Minibinder changes against the human coronavirus 229E macro domain

The target was the macro domain of replicase polyprotein 1a from human coronavirus 229E.

Target sequence: KEKLNAFLVHDNVAFYQGDVDTVVNGVDFDFIVNAANENLAHGGGLAKALDVYTKGKLQRLSKEHIGLAGKVKVGTGVMVECDSLRIFNVVGPRKGKHERDLLIKAYNTINNEQGTPLTPILSCGIFGIKLETSLEVLLDVCNTKEVKVFVYTDTEVCKVKDFVSGLV

Starting binder sequence: MIEQELIFPGRFGLWVRILLLRMPDGRYALRQWFYPEGEEPILDGESADWEEAEAREKQAELKERNAV

Backbone model:
């Protein structure tokens, strides 16, 4: 059992780089956050990687939830347990007028869920929010417990390092 | 109007399509699809109200993130 080392630690937050297989197997956590859409349609990127990791269980259980409860509101989440892996599907906002308020809501949702999260930086892919904006909100909101963050690309690692280095 | 279209192989047997759109107001939008083999495309999402340079940078980051 080989553990992944964090590339950066800032206050209560440790940062890791890896794909789903790498971080799920290499990092200790209580639940992993999926950057989900309102329909819990896990069609590509992180969401698809998590579904592949669960051999399709994530998408099947997500579809059952949608059938019973409908779309997931922006800023909220749905916990899905695939065997021993707890996946918290959290819906972040798109780039726009209310992005900061909705990011605060989403990160509060993560922070309020019991346990140590392993979370991506929300909404900084196709939803278009700057990585630095989302990370700033994460650090402001998720400050009462141990939090673990993962990124995938070298560009993302560089942006995280640059942003954190500029904090006072 | 489509200003640029990127189509490339992605992870998990998917193809990825990213459109950069110039909107009537002169600002830009991005849209991303995943194309599973033999299945209907899945619209992953969209974002709007971009400056051109910012949109092109994000498009490049999305390619870096999704390409094999």
């Amino acid at each position: 059992k080989e553990k992944l080392n964090a590339f950066l630690v800032h206050d209560n937050v440790a940062f890791y780089q890896g794909d789903v297989d790498t971080v799920v197997n290499g990092v200790d956590f209580d639940f992993i956050v999926n950057a989900a859409n309102e329909n819990l349609a896990h069609g590509g990127g992180l969401a698809k990687a998590l579904d592949v990791y669960t051999k399709g269980k994530l998408q099947r259980l997500s579809k059952e939830h949608i059938g019973l409860a409908g779309k997931v509101k922006v800023g909220t989440g749905v916990m899905v347990e695939c065997d021993s892996l707890r996946i918290f599907n959290v819906v972040g906002p798109r780039k726009g007028k209310h992005e900061r308020d909705l990011l605060i809501k989403a990160y509060n949702t993560i922070n309020n869920e019991q346990g140590t999260p392993l979370t991506p930086i929300l909404s900084c892919g196709i939803f278009g929010i700057k990585l630095e904006t989302s990370l700033e909100v994460l650090l402001d909101v998720c400050n009462t417990k141990e939090v673990k963050v993962f990124v995938y690309t070298d560009t993302e690692v560089c942006k995280v390092k640059d942003f954190v280095s500029g904090l006072v | 109007m489509i200003e640029q279209e990127l189509i490339f192989p992605g992870r998990f047997g998917l193809w990825v399509r990213i459109l950069l759109l110039r909107m009537p107001d002169g600002r830009y939008a991005l849209r991303q699809w995943f194309y599973p083999e033999g299945e209907e495309p899945i619209l992953d999402g969209e974002s709007a109200d971009w400056e051109e340079a910012e949109a092109r940078e994000k498009q490049a980051e999305l390619k870096e993130r999704n390409a094999v």

All structures and binding outcomes here came from computed models of the complex, and none was measured.

Candidate 1 carried R65Q, and predicted binding was essentially unchanged. In the binder's helix, Arg65 had formed a salt bridge with target Glu156, whereas glutamine only grazed that residue and its neighbours. The charge pair appeared dispensable. The starting design remained the current lead.

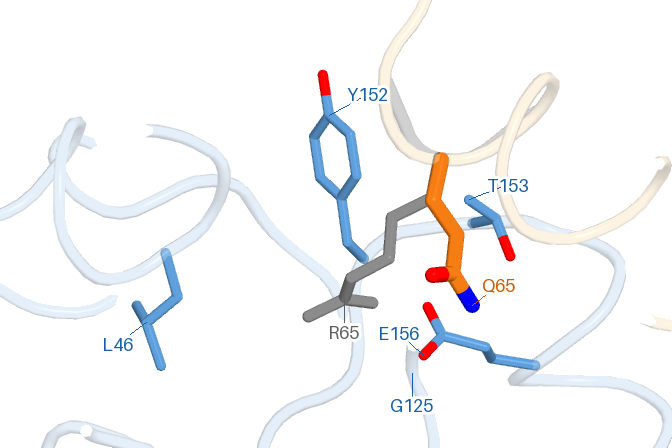
R65Q near target Gly125, Tyr152, Thr153 and Glu156, with the old side chain gray, the new one orange and target residues blue. In every panel, a dashed line is a polar contact in that particular model; only those that persist from model to model count as bonds in the text.

Candidate 2 combined F12W, Q32M, F34T and E57A, and predicted binding was far weaker. Binder Phe12 had rested against target Lys48, Ala49 and Val52, Gln32 against target Ile126, and Phe34 against target Gly43 and Gly44; binder Glu57 had no steady partner. The altered binder could not be placed reliably, so no single change could be blamed.

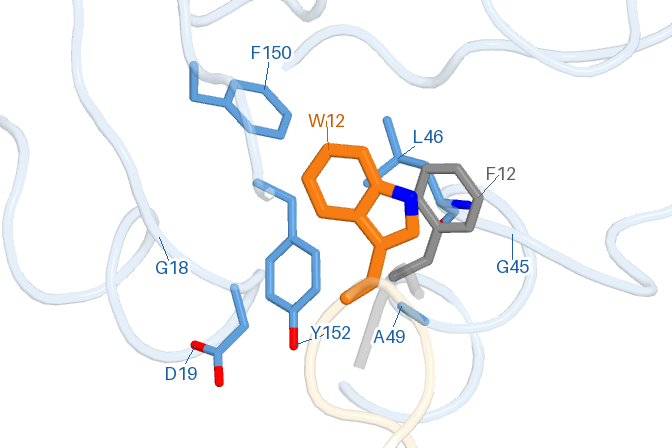
F12W, with the old binder laid onto the new pose, near target Asp19, Leu46, Ala49 and Tyr152.

Candidate 3, with L19Q, Y28F, R65L and A67V, left predicted binding about level and was not kept. Binder Leu65 lay against target Glu156 without a salt bridge, again suggesting that the charge was optional. Binder Val67 brushed target Tyr152, while strand positions 19 and 28 made no steady contact.

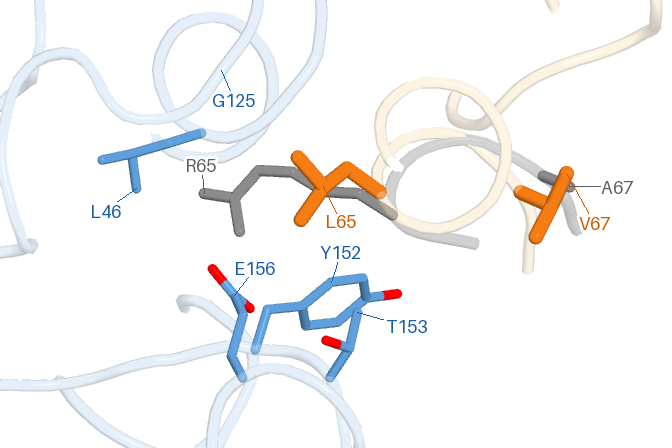
R65L and A67V near target Tyr152, Thr153 and Glu156.

Candidate 4 introduced F12H, W15I and P36E, with no real shift in predicted binding. In the binder loop, histidine covered the same target helix residues as phenylalanine, Lys48, Ala49 and Val52, so a more polar ring seemed acceptable. Binder positions 15 and 36 had no steady partners. The current lead stood.

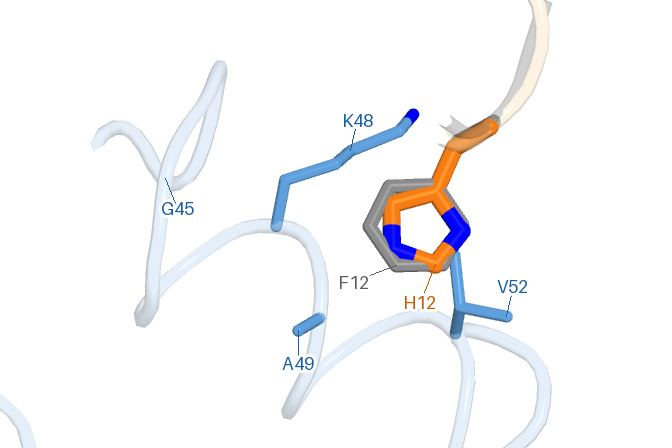
F12H beside target Lys48, Ala49 and Val52.

Candidate 5 brought together P36E, L43F and R65Q, and predicted binding was slightly stronger. Phe43, on the binder's fourth strand, made new glancing contacts with target Asn37 and Arg94. Binder Gln65 gave up the bridge to target Glu156, Glu36 had no steady partner, and Leu14 settled against target Lys48. The source of the small gain was unclear, and all three changes entered the current lead.

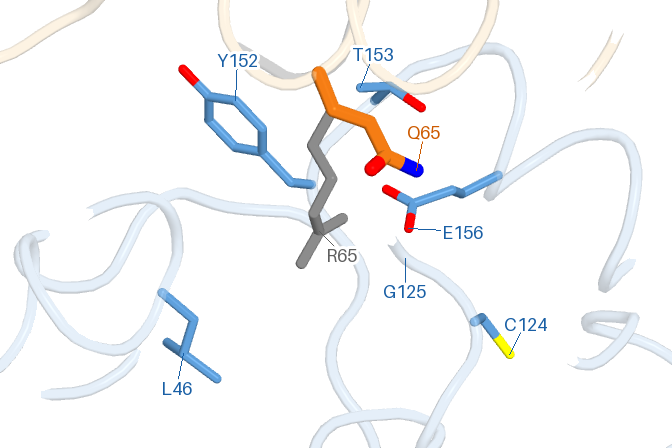
R65Q near target Gly125, Tyr152, Thr153 and Glu156.

Candidate 6 made the single change L14V, which strengthened predicted binding and was carried forward. On the binder's second strand, leucine had leaned on target Lys48, while the shorter valine only skimmed Lys48 and Gly43. Binder Asp44 also switched from its backbone to its side chain in hydrogen bonding to target Asn37. Valine suits strands, and its smaller size may have let the sheet sit more comfortably.

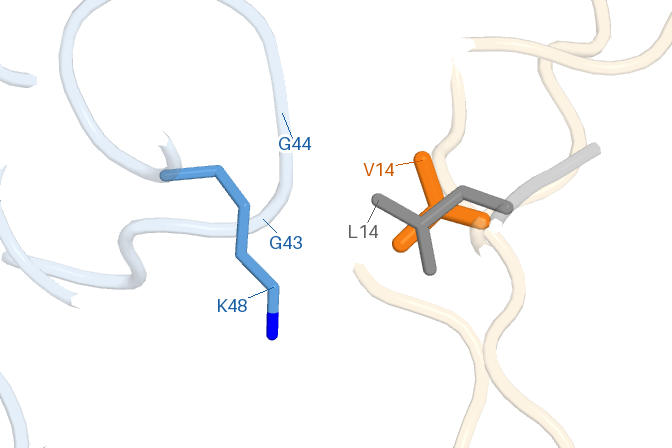
L14V beside target Gly43, Gly44 and Lys48.

Candidate 7 added E3V, F12H, W15I and N66L, giving slightly stronger predicted binding, and became the current lead. Binder His12 kept the old ring's contacts, Leu66 grazed target Gly45 as asparagine had, and positions 3 and 15 lacked steady partners. Binder Val14 now rested on target Lys48, while Glu46 lost some contact with target Arg94. These shifts did not clearly explain the gain.

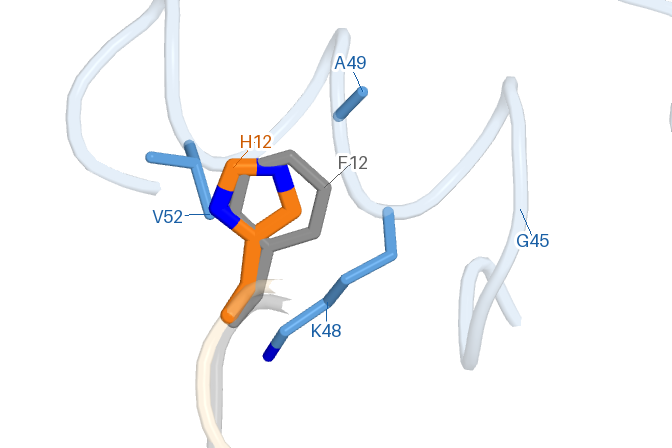
F12H with target Gly45, Lys48, Ala49 and Val52.

With H12E, Q32W and S47V in candidate 8, predicted binding became far weaker. Ser47, on the binder's fourth strand, had hydrogen bonded to the backbone of target Ile126, which valine's side chain cannot do. Binder Trp32 spread from target Ile126 onto Phe127, and Glu12 kept the helix contacts. The links from binder Asp44 to target Asn37 and from binder Glu46's charge to target Arg94 disappeared. Losing the hydroxyl was a plausible cause, though it was not isolated.

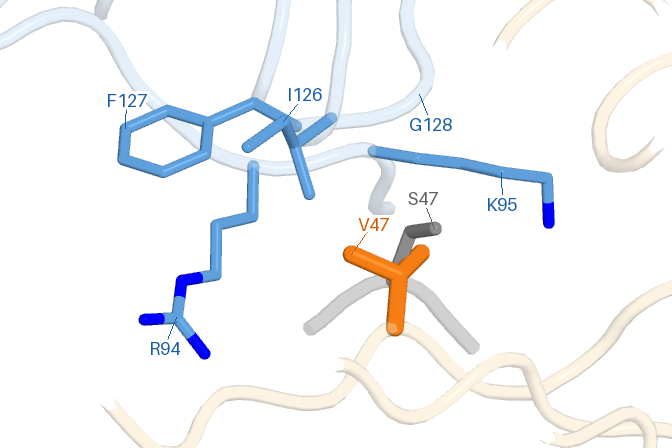
S47V among target Arg94, Lys95, Ile126 and Phe127.

Candidate 9 contained L30Y, S47L and L66Q, and it too was predicted to bind much more weakly. Binder Leu47 touched target Arg94 and Phe127 but lacked serine's hydrogen bond, and the Glu46 salt bridge broke again. Binder Tyr30 pressed more fully on target Ile126, while Gln66 lost touch with target Gly45. Extra nonpolar contact apparently could not replace the polar links.

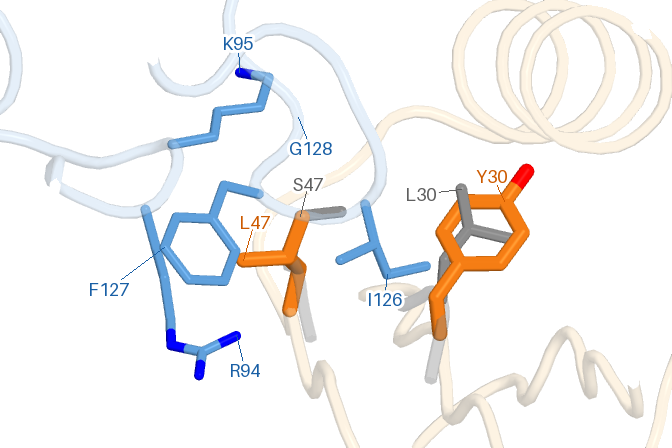
S47L and L30Y near target Arg94, Ile126 and Phe127.

Candidate 10 carried G45F alone, and predicted binding weakened sharply. Gly45, on the binder's fourth strand, had only brushed target Ile126 and Phe127. Phenylalanine contacted both, plus Arg94, but binder Ile42 came away from target Ala41 and Gly43, and Asp44 lost its bond to target Asn37. The ring probably wedged the strand out of a close fit that glycine allowed.

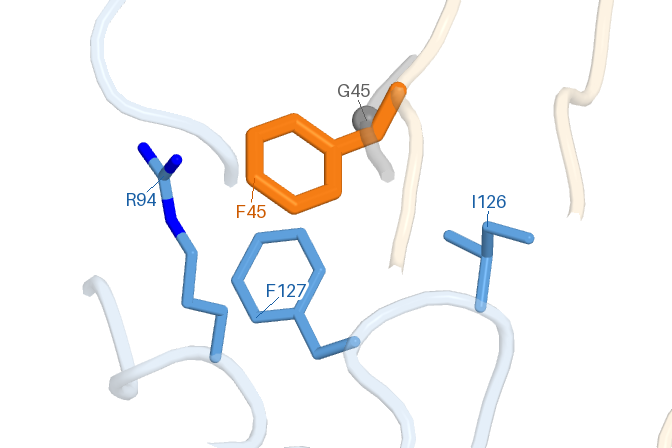
G45F beside target Arg94, Ile126 and Phe127.

Candidate 11, with H12F, F43L and D44E, was predicted to bind about as strongly as the current lead, which stayed. Binder Phe12 matched histidine's contacts, and the longer Glu44 still hydrogen bonded to target Asn37, though Leu43 no longer reached it. Binder Glu46 exchanged its salt bridge with target Arg94 for a backbone hydrogen bond, suggesting that the bridge was not essential.

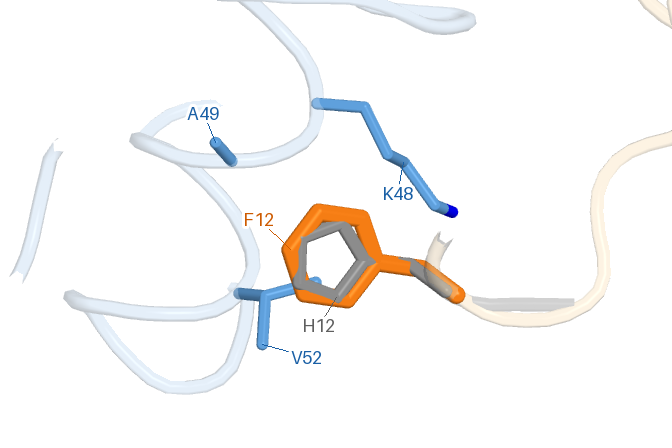
H12F beside target Lys48, Ala49 and Val52.

In candidate 12, R11L, R31V and F34T made little difference to predicted binding and were dropped. On the binder's third strand, Thr34 retained target Gly43 but lost Gly44, and Val31 still grazed target Ile126. Binder Leu11 held target Tyr152 more loosely than arginine had. A new hydrogen bond from binder Asp44 to the backbone of target Gly44 may have compensated.

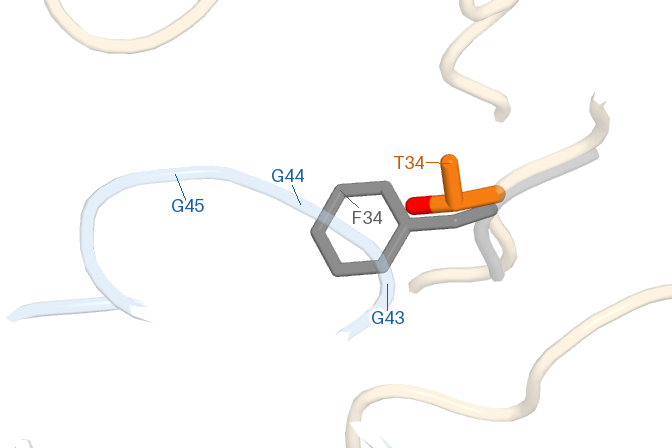
F34T near target Gly43, Gly44 and Gly45.

Candidate 13 changed only I42W, and predicted binding was weaker. On the binder's fourth strand, tryptophan kept isoleucine's contacts with target Ala41 and Gly43 and extended to target His42 and Gln59. Farther along, binder Ala48 lost its backbone hydrogen bond to target Lys95. The large ring may have gained surface at the cost of strand alignment.

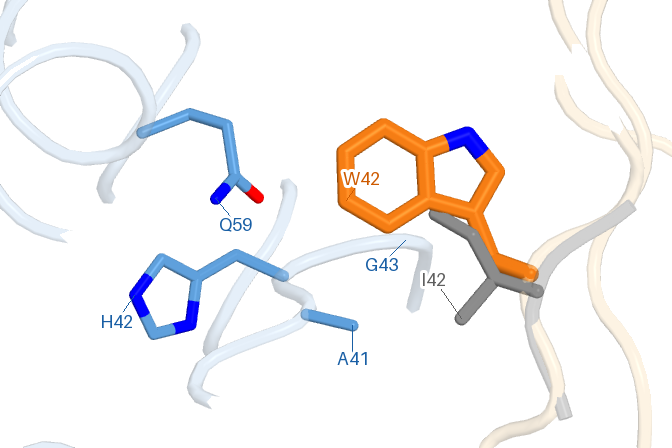
I42W among target Ala41, His42, Gly43 and Gln59.

For candidate 14, E64N, predicted binding held steady and the current lead was retained. The shorter asparagine in the binder's helix lost glutamate's hydrogen bond to target Thr155, while binder Lys58 gained one to the backbone of target Gly125. Either the lost bond mattered little or the new one offset it.

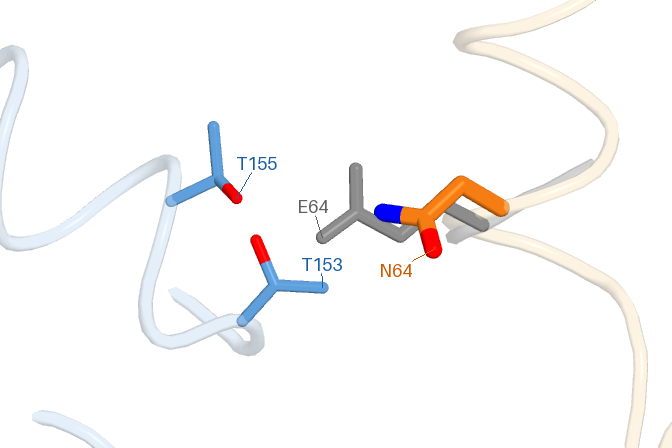
E64N near target Thr153 and Thr155.

Candidate 15 combined H12Y, D44Q, K58R and E64S without appreciably altering predicted binding. Binder Tyr12 preserved the ring contacts, and neutral Gln44 still bonded to target Asn37. In the binder's helix, Arg58 kept lysine's bond to the backbone of target Cys124 and added bonds to Gly125 and Ile129, while Ser64 lost target Thr155. The richer network brought no net gain, and the set was not kept.

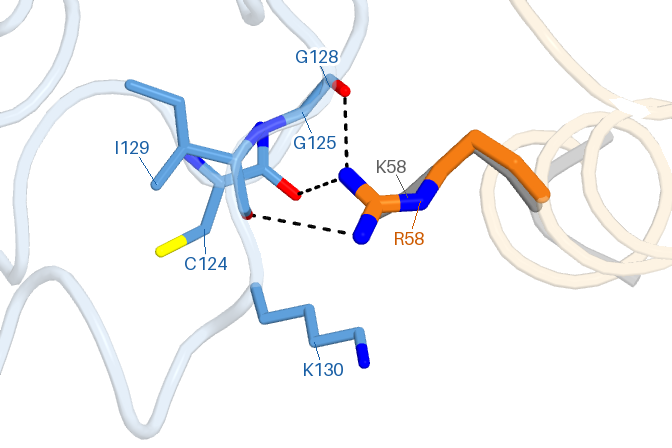
K58R among target Cys124, Gly125, Gly128 and Ile129.

Candidate 16 carried H12F, V14L, Q32A and D44E, and predicted binding was much weaker. All four positions kept their partners, but binder Arg11 left target Tyr152, Ile42 left target Ala41, and the Glu46 salt bridge opened. Because H12F and D44E had been tolerated in candidate 11, suspicion fell on undoing the favorable Val14 and on shortening the side chain that met target Ile126.

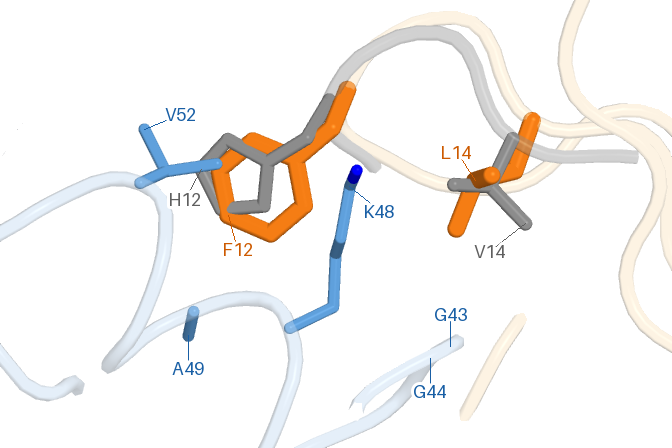
H12F and V14L near target Gly43, Lys48, Ala49 and Val52.

S47V, A48P and W50L, in candidate 17, greatly weakened predicted binding. Binder Val47 lost the bond to target Ile126. Pro48, which has no backbone amide hydrogen, lost alanine's bond to target Lys95, and Leu50 kept target Lys95 but no longer covered Gly128 as tryptophan had. Any of the three could have helped unseat the fourth strand.

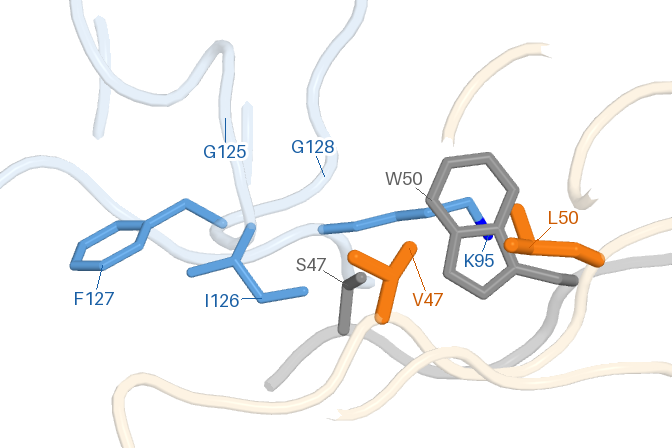
S47V and W50L near target Lys95, Ile126, Phe127 and Gly128.

Candidate 18 had H12F, I42Q, W50Y and L66N, and its predicted binding was weaker. Binder Gln42 traded nonpolar contact with target Ala41 and Gly43 for a hydrogen bond to the Gly43 backbone, and the smaller Tyr50 lost target Gly128. The bonds from binder Asp44 and Ala48 also went. Binder positions 12 and 66 kept their contacts, making the two strand changes the likelier causes.

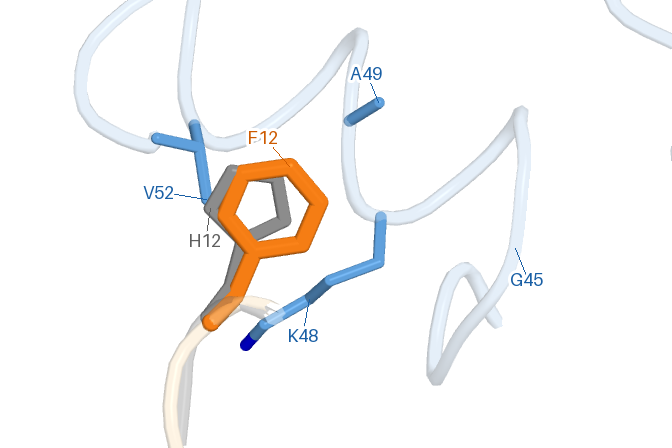
H12F with target Gly45, Lys48, Ala49 and Val52.

Candidate 19 introduced H12D, E36R and G45E, with far weaker predicted binding. Binder Asp12 retained only target Val52. Glu36, which in the current lead formed a salt bridge with target Lys48, became a like charge beside it. Binder Glu45 paired with target Arg94, yet Ile42 and Asp44 lost the same contacts as with G45F, again suggesting crowding.

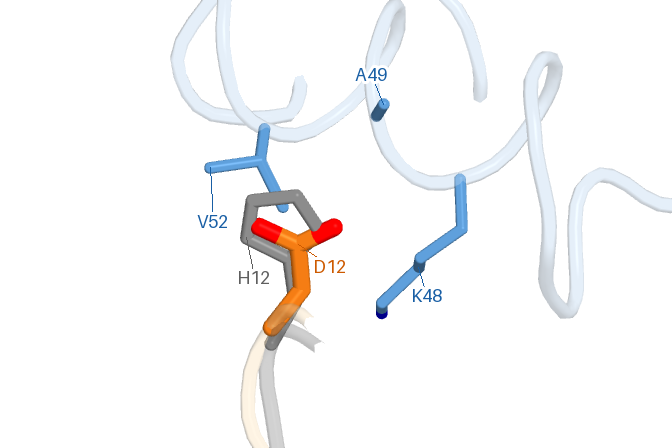
H12D beside target Lys48, Ala49 and Val52.

The best design was candidate 7, carrying E3V, F12H, L14V, W15I, P36E, L43F, R65Q and N66L. Its interface was confidently modelled, and its predicted binding was far stronger than that of the start.

Final binder sequence: MIVQELIFPGRHGVIVRILLLRMPDGRYALRQWFYEEGEEPIFDGESADWEEAEAREKQAELKEQLAV

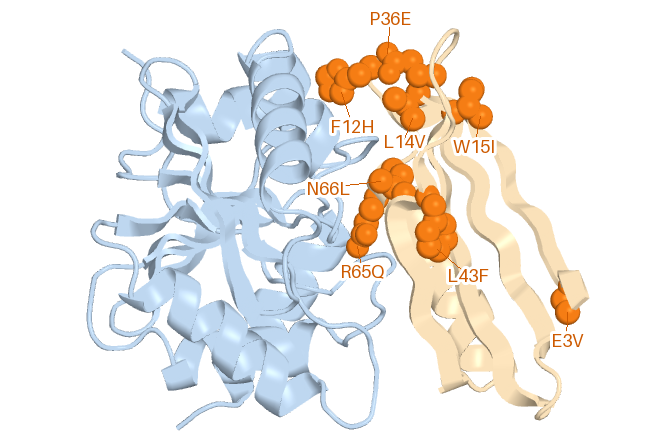
The whole final complex, with the target pale blue, the binder pale orange and side chains that differ from the start as orange spheres.

Above all, the predictions favored a closely seated fourth strand in the binder. That meant isoleucine at 42 against target Ala41 and Gly43, a hydrogen-bonding side chain at 44 for target Asn37, glycine at 45, and serine at 47 for the backbone of target Ile126. Binder Glu46 paired with target Arg94, the backbones of 48 and 49 bonded to target Lys95, and Trp50 covered target Lys95 and Gly128.

Around that strand, the favored binder offered the target's Lys48 helix a ring at 12, a compact valine at 14 and an acid at 36. It kept Gln32 and Leu62 against target Ile126, a basic side chain at 58 for the backbone of target Cys124, and Glu61 opposite target Lys159, although 61 and 62 were never varied. Binder positions 64 and 65 were forgiving. The predictions argued against bulk at 45 and tryptophan at 42 and, from combined changes only, against nonpolar replacements at 47, proline at 48, acids at 12, arginine at 36 and replacing Gln32. Added contact was not favored when it cost the strand its hydrogen bonds.